How does a protein grip a surface where greasy side chains sit beside acidic ones? Covering the first sheds water favorably, while covering the second can leave a charge without a partner. This site on the PTS sugar transporter subunit IIB of Lactobacillus poses that problem to a nanobody.

Target sequence: MAKVPSVFFICGNGLGSSLACQMEADDAFKEAGIDVNSNHDSISAAPSLNADVIVSASNFKSQFDNTQIDPHTQIVYLDNIVDKEEIKKKVLPIVKQIARK

Starting nanobody: QVQLVESGGGLVQAGGSLRLSCAASGFTSELIVMHWYRQAPGKEREWVAAIIWLFGETHYADSVKGRFTISRDNAKNTVYLQMNSLKPEDTAVYYCNVLYLDSSGITLRYWGQGTQVTVSS

Structure prediction before any mutation:
Amino acid sequence: MAKVPSVFFICGNGLGSSLACQMEADDAFKEAGIDVNSNHDSISAAPSLNADVIVSASNFKSQFDNTQIDPHTQIVYLDNIVDKEEIKKKVLPIVKQIARK
Amino acid sequence: QVQLVESGGGLVQAGGSLRLSCAASGFTSELIVMHWYRQAPGKEREWVAAIIWLFGETHYADSVKGRFTISRDNAKNTVYLQMNSLKPEDTAVYYCNVLYLDSSGITLRYWGQGTQVTVSS
Repeated sequence: MAKVPSVFFICGNGLGSSLACQMEADDAFKEAGIDVNSNHDSISAAPSLNADVIVSASNFKSQFDNTQIDPHTQIVYLDNIVDKEEIKKKVLPIVKQIARK
Repeated sequence: QVQLVESGGGLVQAGGSLRLSCAASGFTSELIVMHWYRQAPGKEREWVAAIIWLFGETHYADSVKGRFTISRDNAKNTVYLQMNSLKPEDTAVYYCNVLYLDSSGITLRYWGQGTQVTVSS
């Protein structure tokens, strides 16, 4: 049975960088034909999220290390948050595996 | 009508500089991300640089970091690519690309027609 993965994009201060990353990722998900429940938020919201995956930027890793995240949530770090090819390489395999559950 | 117009391409010697422009018009709401891509003959199109419109955050491919700078003029909805220390490997058609959220919440991507950059040895 297929599951629709829940993915949150936390790549900056909310609306700007995280939205841009989400929109590039949504284009990649559409291209791959996979349904994803995608959202974006700020890092301050991360402890309260019920997400399968959090996608963030590499330079935010230390902030996530200081934040209490559900241990079952997978966190994916991108070096370039608007590079669709990096998103496809790092994020698609994870969301496809979750969708197979 | 949404239009993207690139300019500033040309022939330059290795080590030289060029500045590309991409003017965007016809949008009814704010741009989200403007990109530069490039495509060399016989190769796939590759991402070069991006500027996220809100707050002006910039991102670069590893191959151009330290040599290329993306910037913007908000009043003109224009993005620039300053290309310094050019190498023959930078020879390509450079395309402007914009990611835009329309008033109905639909994500749209627009491409310009491209401008040729040729770097001679």

All structures and binding changes here come from computation on predicted interfaces, and none is measured. Each variant is built on the incumbent, the best design so far, and its mutations are dropped unless it takes over. Residues belong to the nanobody unless marked as the target's, and numbering runs sequentially along each chain, following no antibody scheme.

## Variant 1: R109L

R109, in CDR3, forms salt bridges with target E24 and D27, though it lies near the like-charged target K84. How should leucine compare?

Result: Binding is likely much impaired, and the variant cannot be placed reliably. The salt bridges probably outweigh any repulsion from the lysine.

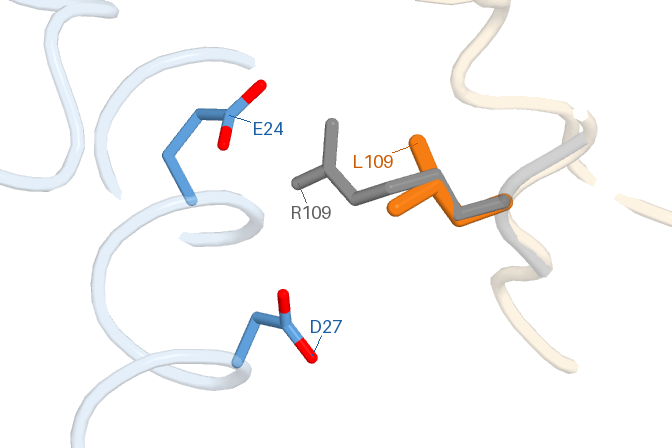
R109L is laid onto the earlier pose beside target E24 and D27, with the old side chain gray, the new one orange and target residues blue. In every panel, a dashed line is a polar contact in that particular model; the description keeps to bonds found in a majority of the models.

## Variant 2: H35K/Y100I

H35, in CDR1, hydrogen-bonds to target E24 and rests against target V82, while Y100 in CDR3 grazes target M23. Is this pair enhancing, neutral or detrimental?

Result: Strongly detrimental, the model predicts, with no trustworthy pose. Flexible lysine may fit poorly despite its complementary charge, but neither mutation is tested alone.

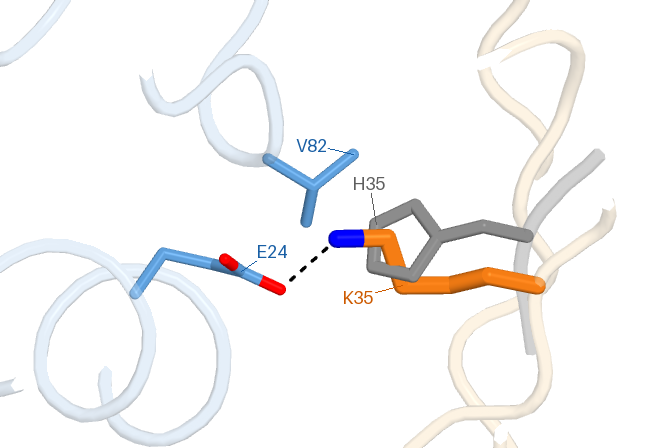
H35K is shown with target E24 and V82.

## Variant 3: L99F/R109K

L99, in CDR3, lies against target M23 and E24, and R109 pairs with target E24 and D27. What follows from enlarging one and shortening the other?

Result: Predicted binding is reduced, and the pose is uncertain. Phenylalanine may crowd the site, or lysine may span two acids less well than arginine.

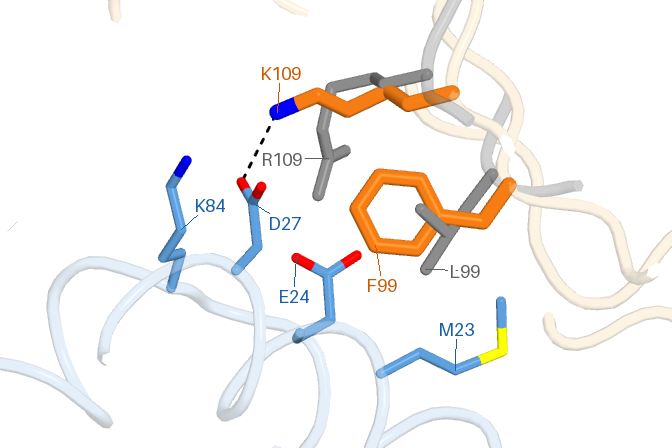
L99F/R109K is shown with target M23, E24, D27 and K84.

## Variant 4: H35A/I52W

H35 meets target E24 and V82, while I52 in CDR2 nestles among target S17, A20, I81 and V82. What would you expect when the first shrinks and the second grows?

Result: Binding is likely far weaker, with no dependable pose. A lost hydrogen bond, an oversized tryptophan or both could be responsible.

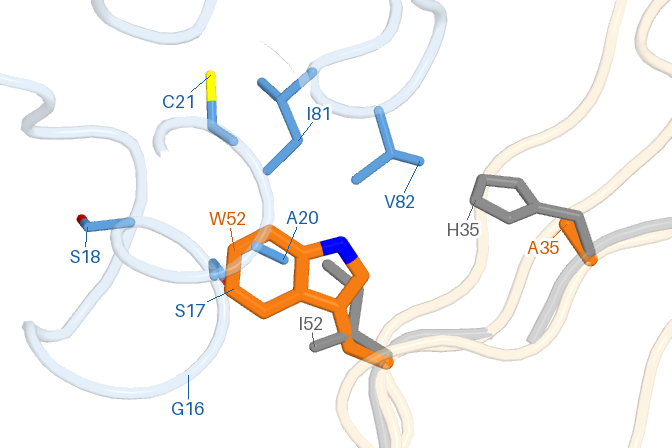
H35A/I52W is laid onto the earlier pose among target G16, S17, S18, A20, C21, I81 and V82.

## Variant 5: H35Y/T107V

H35 bonds to target E24, and T107 in CDR3 leans on target M23. How would you classify a larger ring combined with the loss of threonine's hydroxyl?

Result: Detrimental in the prediction. Without a reliable pose, contacts cannot assign the blame.

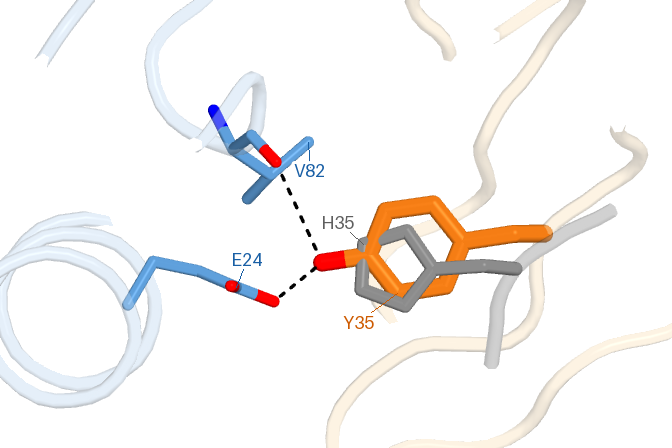
H35Y is shown with target E24 and V82.

## Variant 6: E57M

E57, in CDR2, hydrogen-bonds to target S17. What does nonpolar methionine do to binding?

Result: Modelled binding is reduced. M57 only brushes target S17, and H59 loses contact with target V82. The serine's hydroxyl seems to need a polar partner.

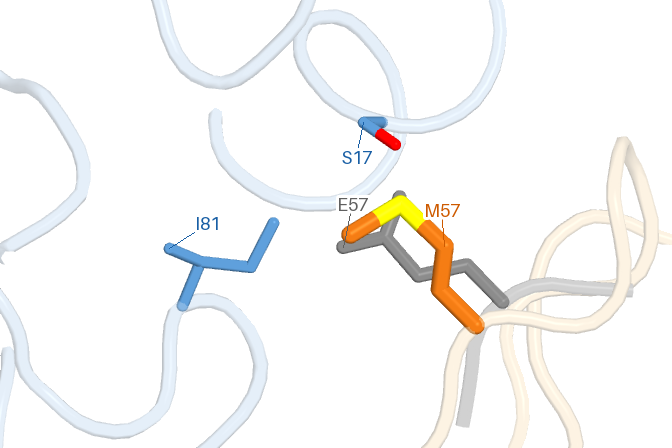
E57M is shown with target S17 and I81.

## Variant 7: V33W/H59G

V33, in CDR1, sits against target A20 and V82, while H59 in CDR2 covers target I81 and V82. How should this redistribution of bulk compare with the incumbent?

Result: Binding is likely much impaired, and no clear pose emerges. Tryptophan may overfill one space while glycine empties another.

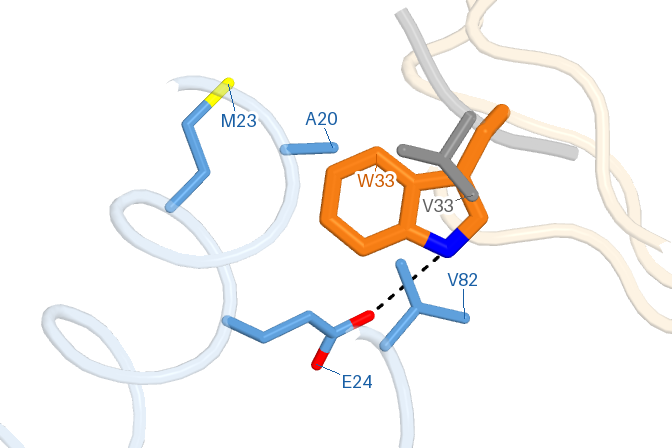
V33W is shown with target A20, M23, E24 and V82.

## Variant 8: L99V/R109E

L99 contacts target M23 and E24, and R109 bridges target E24 and D27. Does trimming one and reversing the other's charge help, harm or do nothing?

Result: The predicted harm is large, and the pose is unresolved. Repulsion between acids is a plausible cause, though valine's shorter reach may contribute.

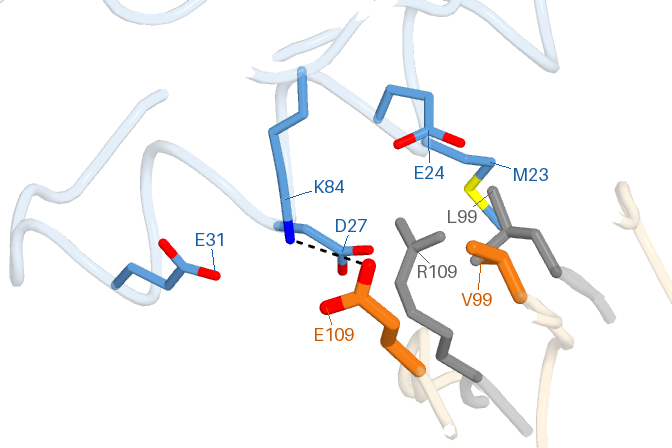
L99V/R109E is shown with target M23, E24, D27, E31 and K84.

## Variant 9: I32Y/L101D

I32, in CDR1, touches target A20 and M23, and L101 in CDR3 shares that methionine. What is the consequence of introducing a ring and an acid?

Result: Computed binding is reduced, with no settled pose. Aspartate probably suits the greasy patch poorly, but tyrosine's bulk could also matter.

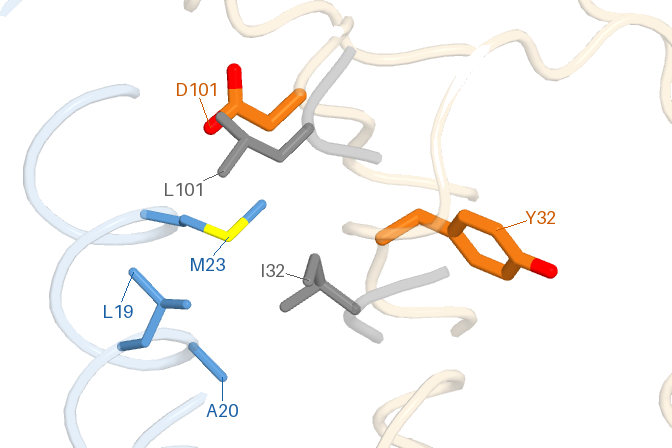
I32Y/L101D is shown with target L19, A20 and M23.

## Variant 10: L54I/Y100N

L54, in CDR2, rests on target L15 and G16, while Y100 skims target M23. Where should this variant stand against the incumbent?

Result: It is likely comparable, so the incumbent stays. I54 has no lasting contact, and N100 still skims target M23. I32 loses target A20 and I52 loses target I81, which suggests that some packing is dispensable.

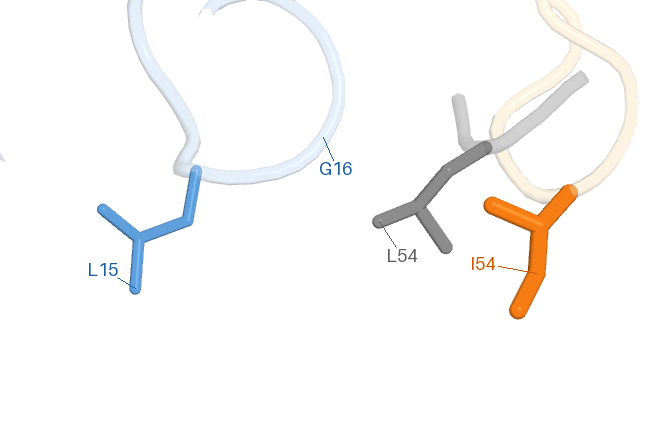
L54I is shown with target L15 and G16.

## Variant 11: F55N

F55, in CDR2, makes no consistent contact with the target. Is a small amide here enhancing, neutral or detrimental?

Result: Enhancing, by prediction, and this variant becomes the incumbent. N55 hydrogen-bonds to target S17, so the gain probably comes from replacing an idle ring with another partner for that hydroxyl.

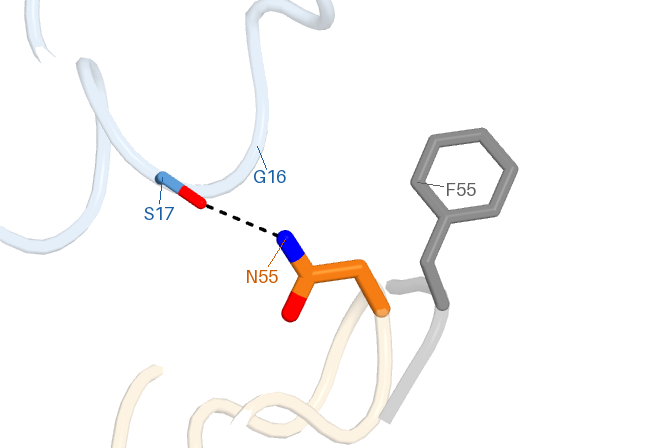
F55N is shown with target G16 and S17.

## Variant 12: H35Y

H35 bonds to target E24 and touches target V82. What does tyrosine do on its own?

Result: Predicted binding is reduced. Y35 keeps the bond and presses against both residues, and V33 gains contact with target A20. These contacts do not explain the loss, though the larger ring may fit less comfortably.

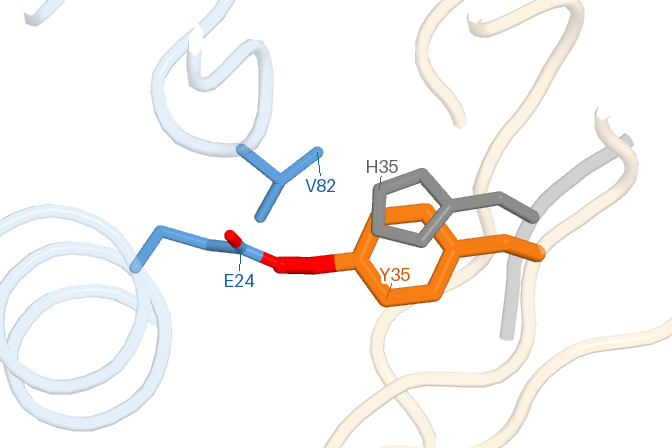
H35Y is shown with target E24 and V82.

## Variant 13: W53T/L108Q

Neither W53 in CDR2 nor L108 in CDR3 steadily touches the target. What would you expect from making both polar?

Result: Binding is likely improved, and both mutations join the incumbent. T53 still lacks steady contact, Q108 grazes target K30, and V33 gains packing against target A20. The contacts offer no clear cause, so the effect may be indirect.

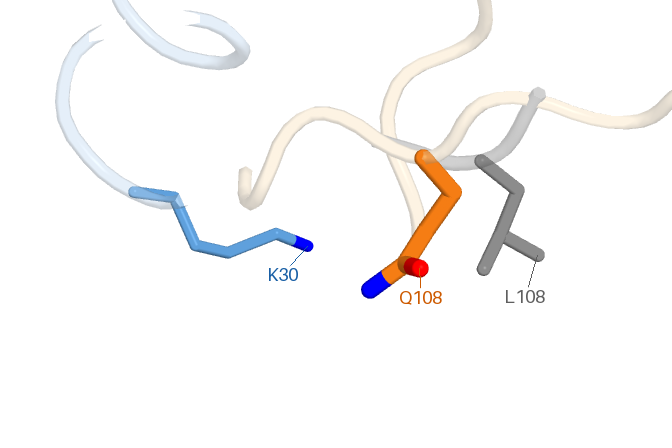
L108Q is shown with target K30.

## Variant 14: H35F/L99P

H35 and L99 both meet target E24, and they touch target V82 and M23 respectively. How would you classify a nonpolar ring paired with a proline?

Result: Strongly detrimental in the model. F35 touches both partners without a hydrogen bond, and P99 keeps only target M23. V33 and I52 lose target V82, and smaller shifts occur elsewhere. The missing bond or a proline-distorted backbone could be responsible.

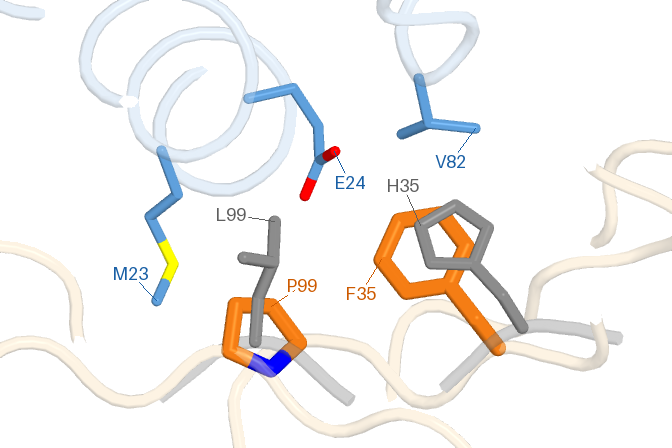
H35F/L99P is shown with target M23, E24 and V82.

## Variant 15: L101F

L101 lies against target M23. What does a larger hydrophobic side chain mean for binding?

Result: Predicted binding is essentially unaltered, so leucine stays. F101 reaches target L19 as well as M23, suggesting room for a ring but little reward.

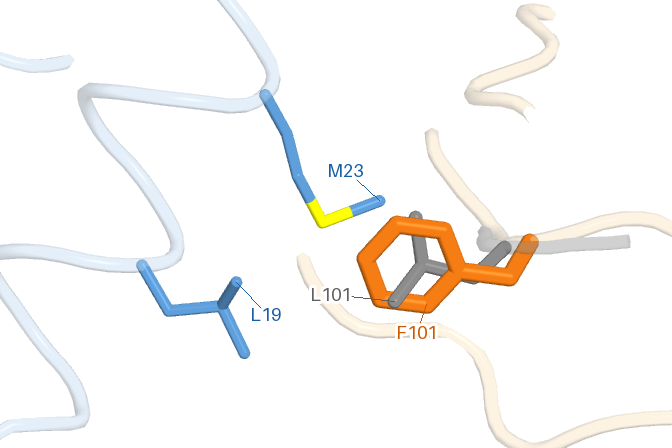
L101F is shown with target L19 and M23.

## Variant 16: S103R/T107Q

In CDR3, S103 has no stable contact, while T107 leans on target M23. How should two longer side chains compare with the incumbent?

Result: Binding is likely improved, and both are carried forward. Q107 still touches target M23 and adds hydrogen bonds to its backbone and to target D27. I52 gains contact with target I81, and R103 finds no steady partner. Glutamine's reach is a plausible explanation, but neither mutation is isolated.

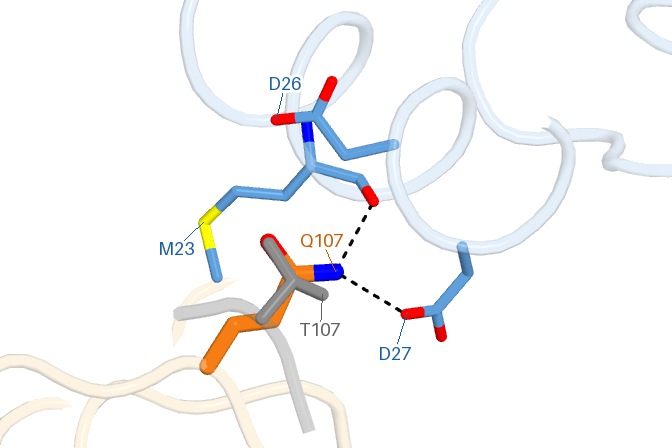
T107Q is shown with target M23, D26 and D27.

## Variant 17: H35F

H35 still bonds to target E24 beside target V82. Is phenylalanine alone enhancing, neutral or detrimental?

Result: Strongly detrimental, as computed. F35 contacts both residues but cannot make the bond, and V33, I52 and H59 lose target V82, I81 and N80 respectively. Covering an acid without bonding to it is probably costly, which fits tyrosine's milder penalty.

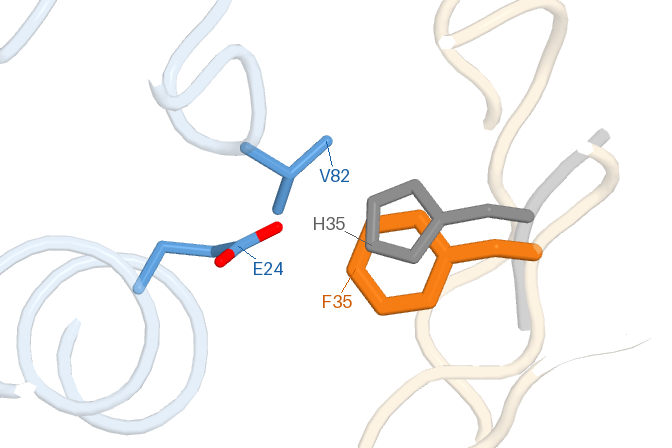
H35F is shown with target E24 and V82.

## Variant 18: I32L/Y100R

I32 fits against target A20 and M23, while Y100 hardly reaches that methionine. What follows from moving a branch and adding a charge?

Result: Expected binding is reduced. L32 holds no steady contact, R100 only grazes target M23, and I52 loses target S17 and I81. Isoleucine's shape may matter, although arginine could share the blame.

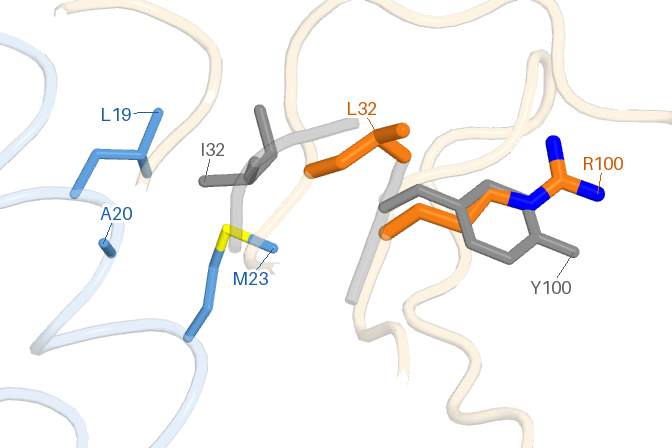
I32L/Y100R is shown with target L19, A20 and M23.

## What this target wants

The best design carries W53T/F55N/S103R/T107Q/L108Q. It is predicted to bind far better than the starting nanobody, with a confidently modelled interface.

Final sequence: QVQLVESGGGLVQAGGSLRLSCAASGFTSELIVMHWYRQAPGKEREWVAAIITLNGETHYADSVKGRFTISRDNAKNTVYLQMNSLKPEDTAVYYCNVLYLDRSGIQQRYWGQGTQVTVSS

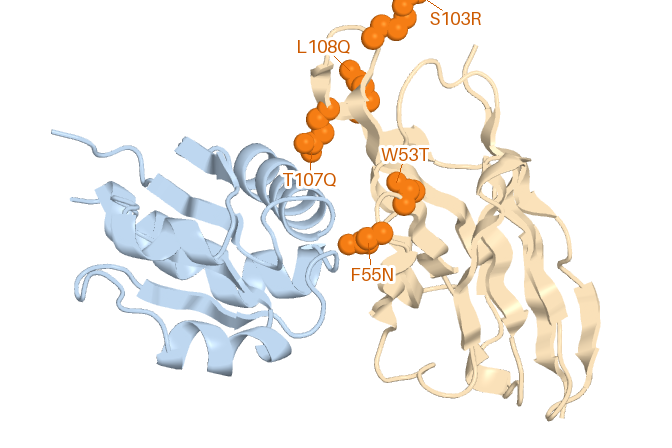
The whole final complex shows the target in pale blue and the nanobody in pale orange, with side chains that differ from the start as orange spheres.

The predictions favor a compact hydrophobic core, with I32, V33 and I52 around target A20, and L99 and L101 on target M23. Framework W47 and CDR2 H59 cover the target loop from N80 to D83.

They also favor well-placed partners for the polar groups: histidine at 35 for target E24, arginine at 109 for target E24 and D27, and hydrogen-bonding side chains at 55 and 57 for target S17. Glutamine at 107 and polar residues at 53, 103 and 108 are supported only through paired mutations.

The predictions argue most clearly against replacing H35, removing the positive charge at 109 or making 57 nonpolar. Large rings at 32, 33, 52 and 99 are suspect, though each is tried only alongside another mutation, whereas 101 accepts a ring without predicted gain.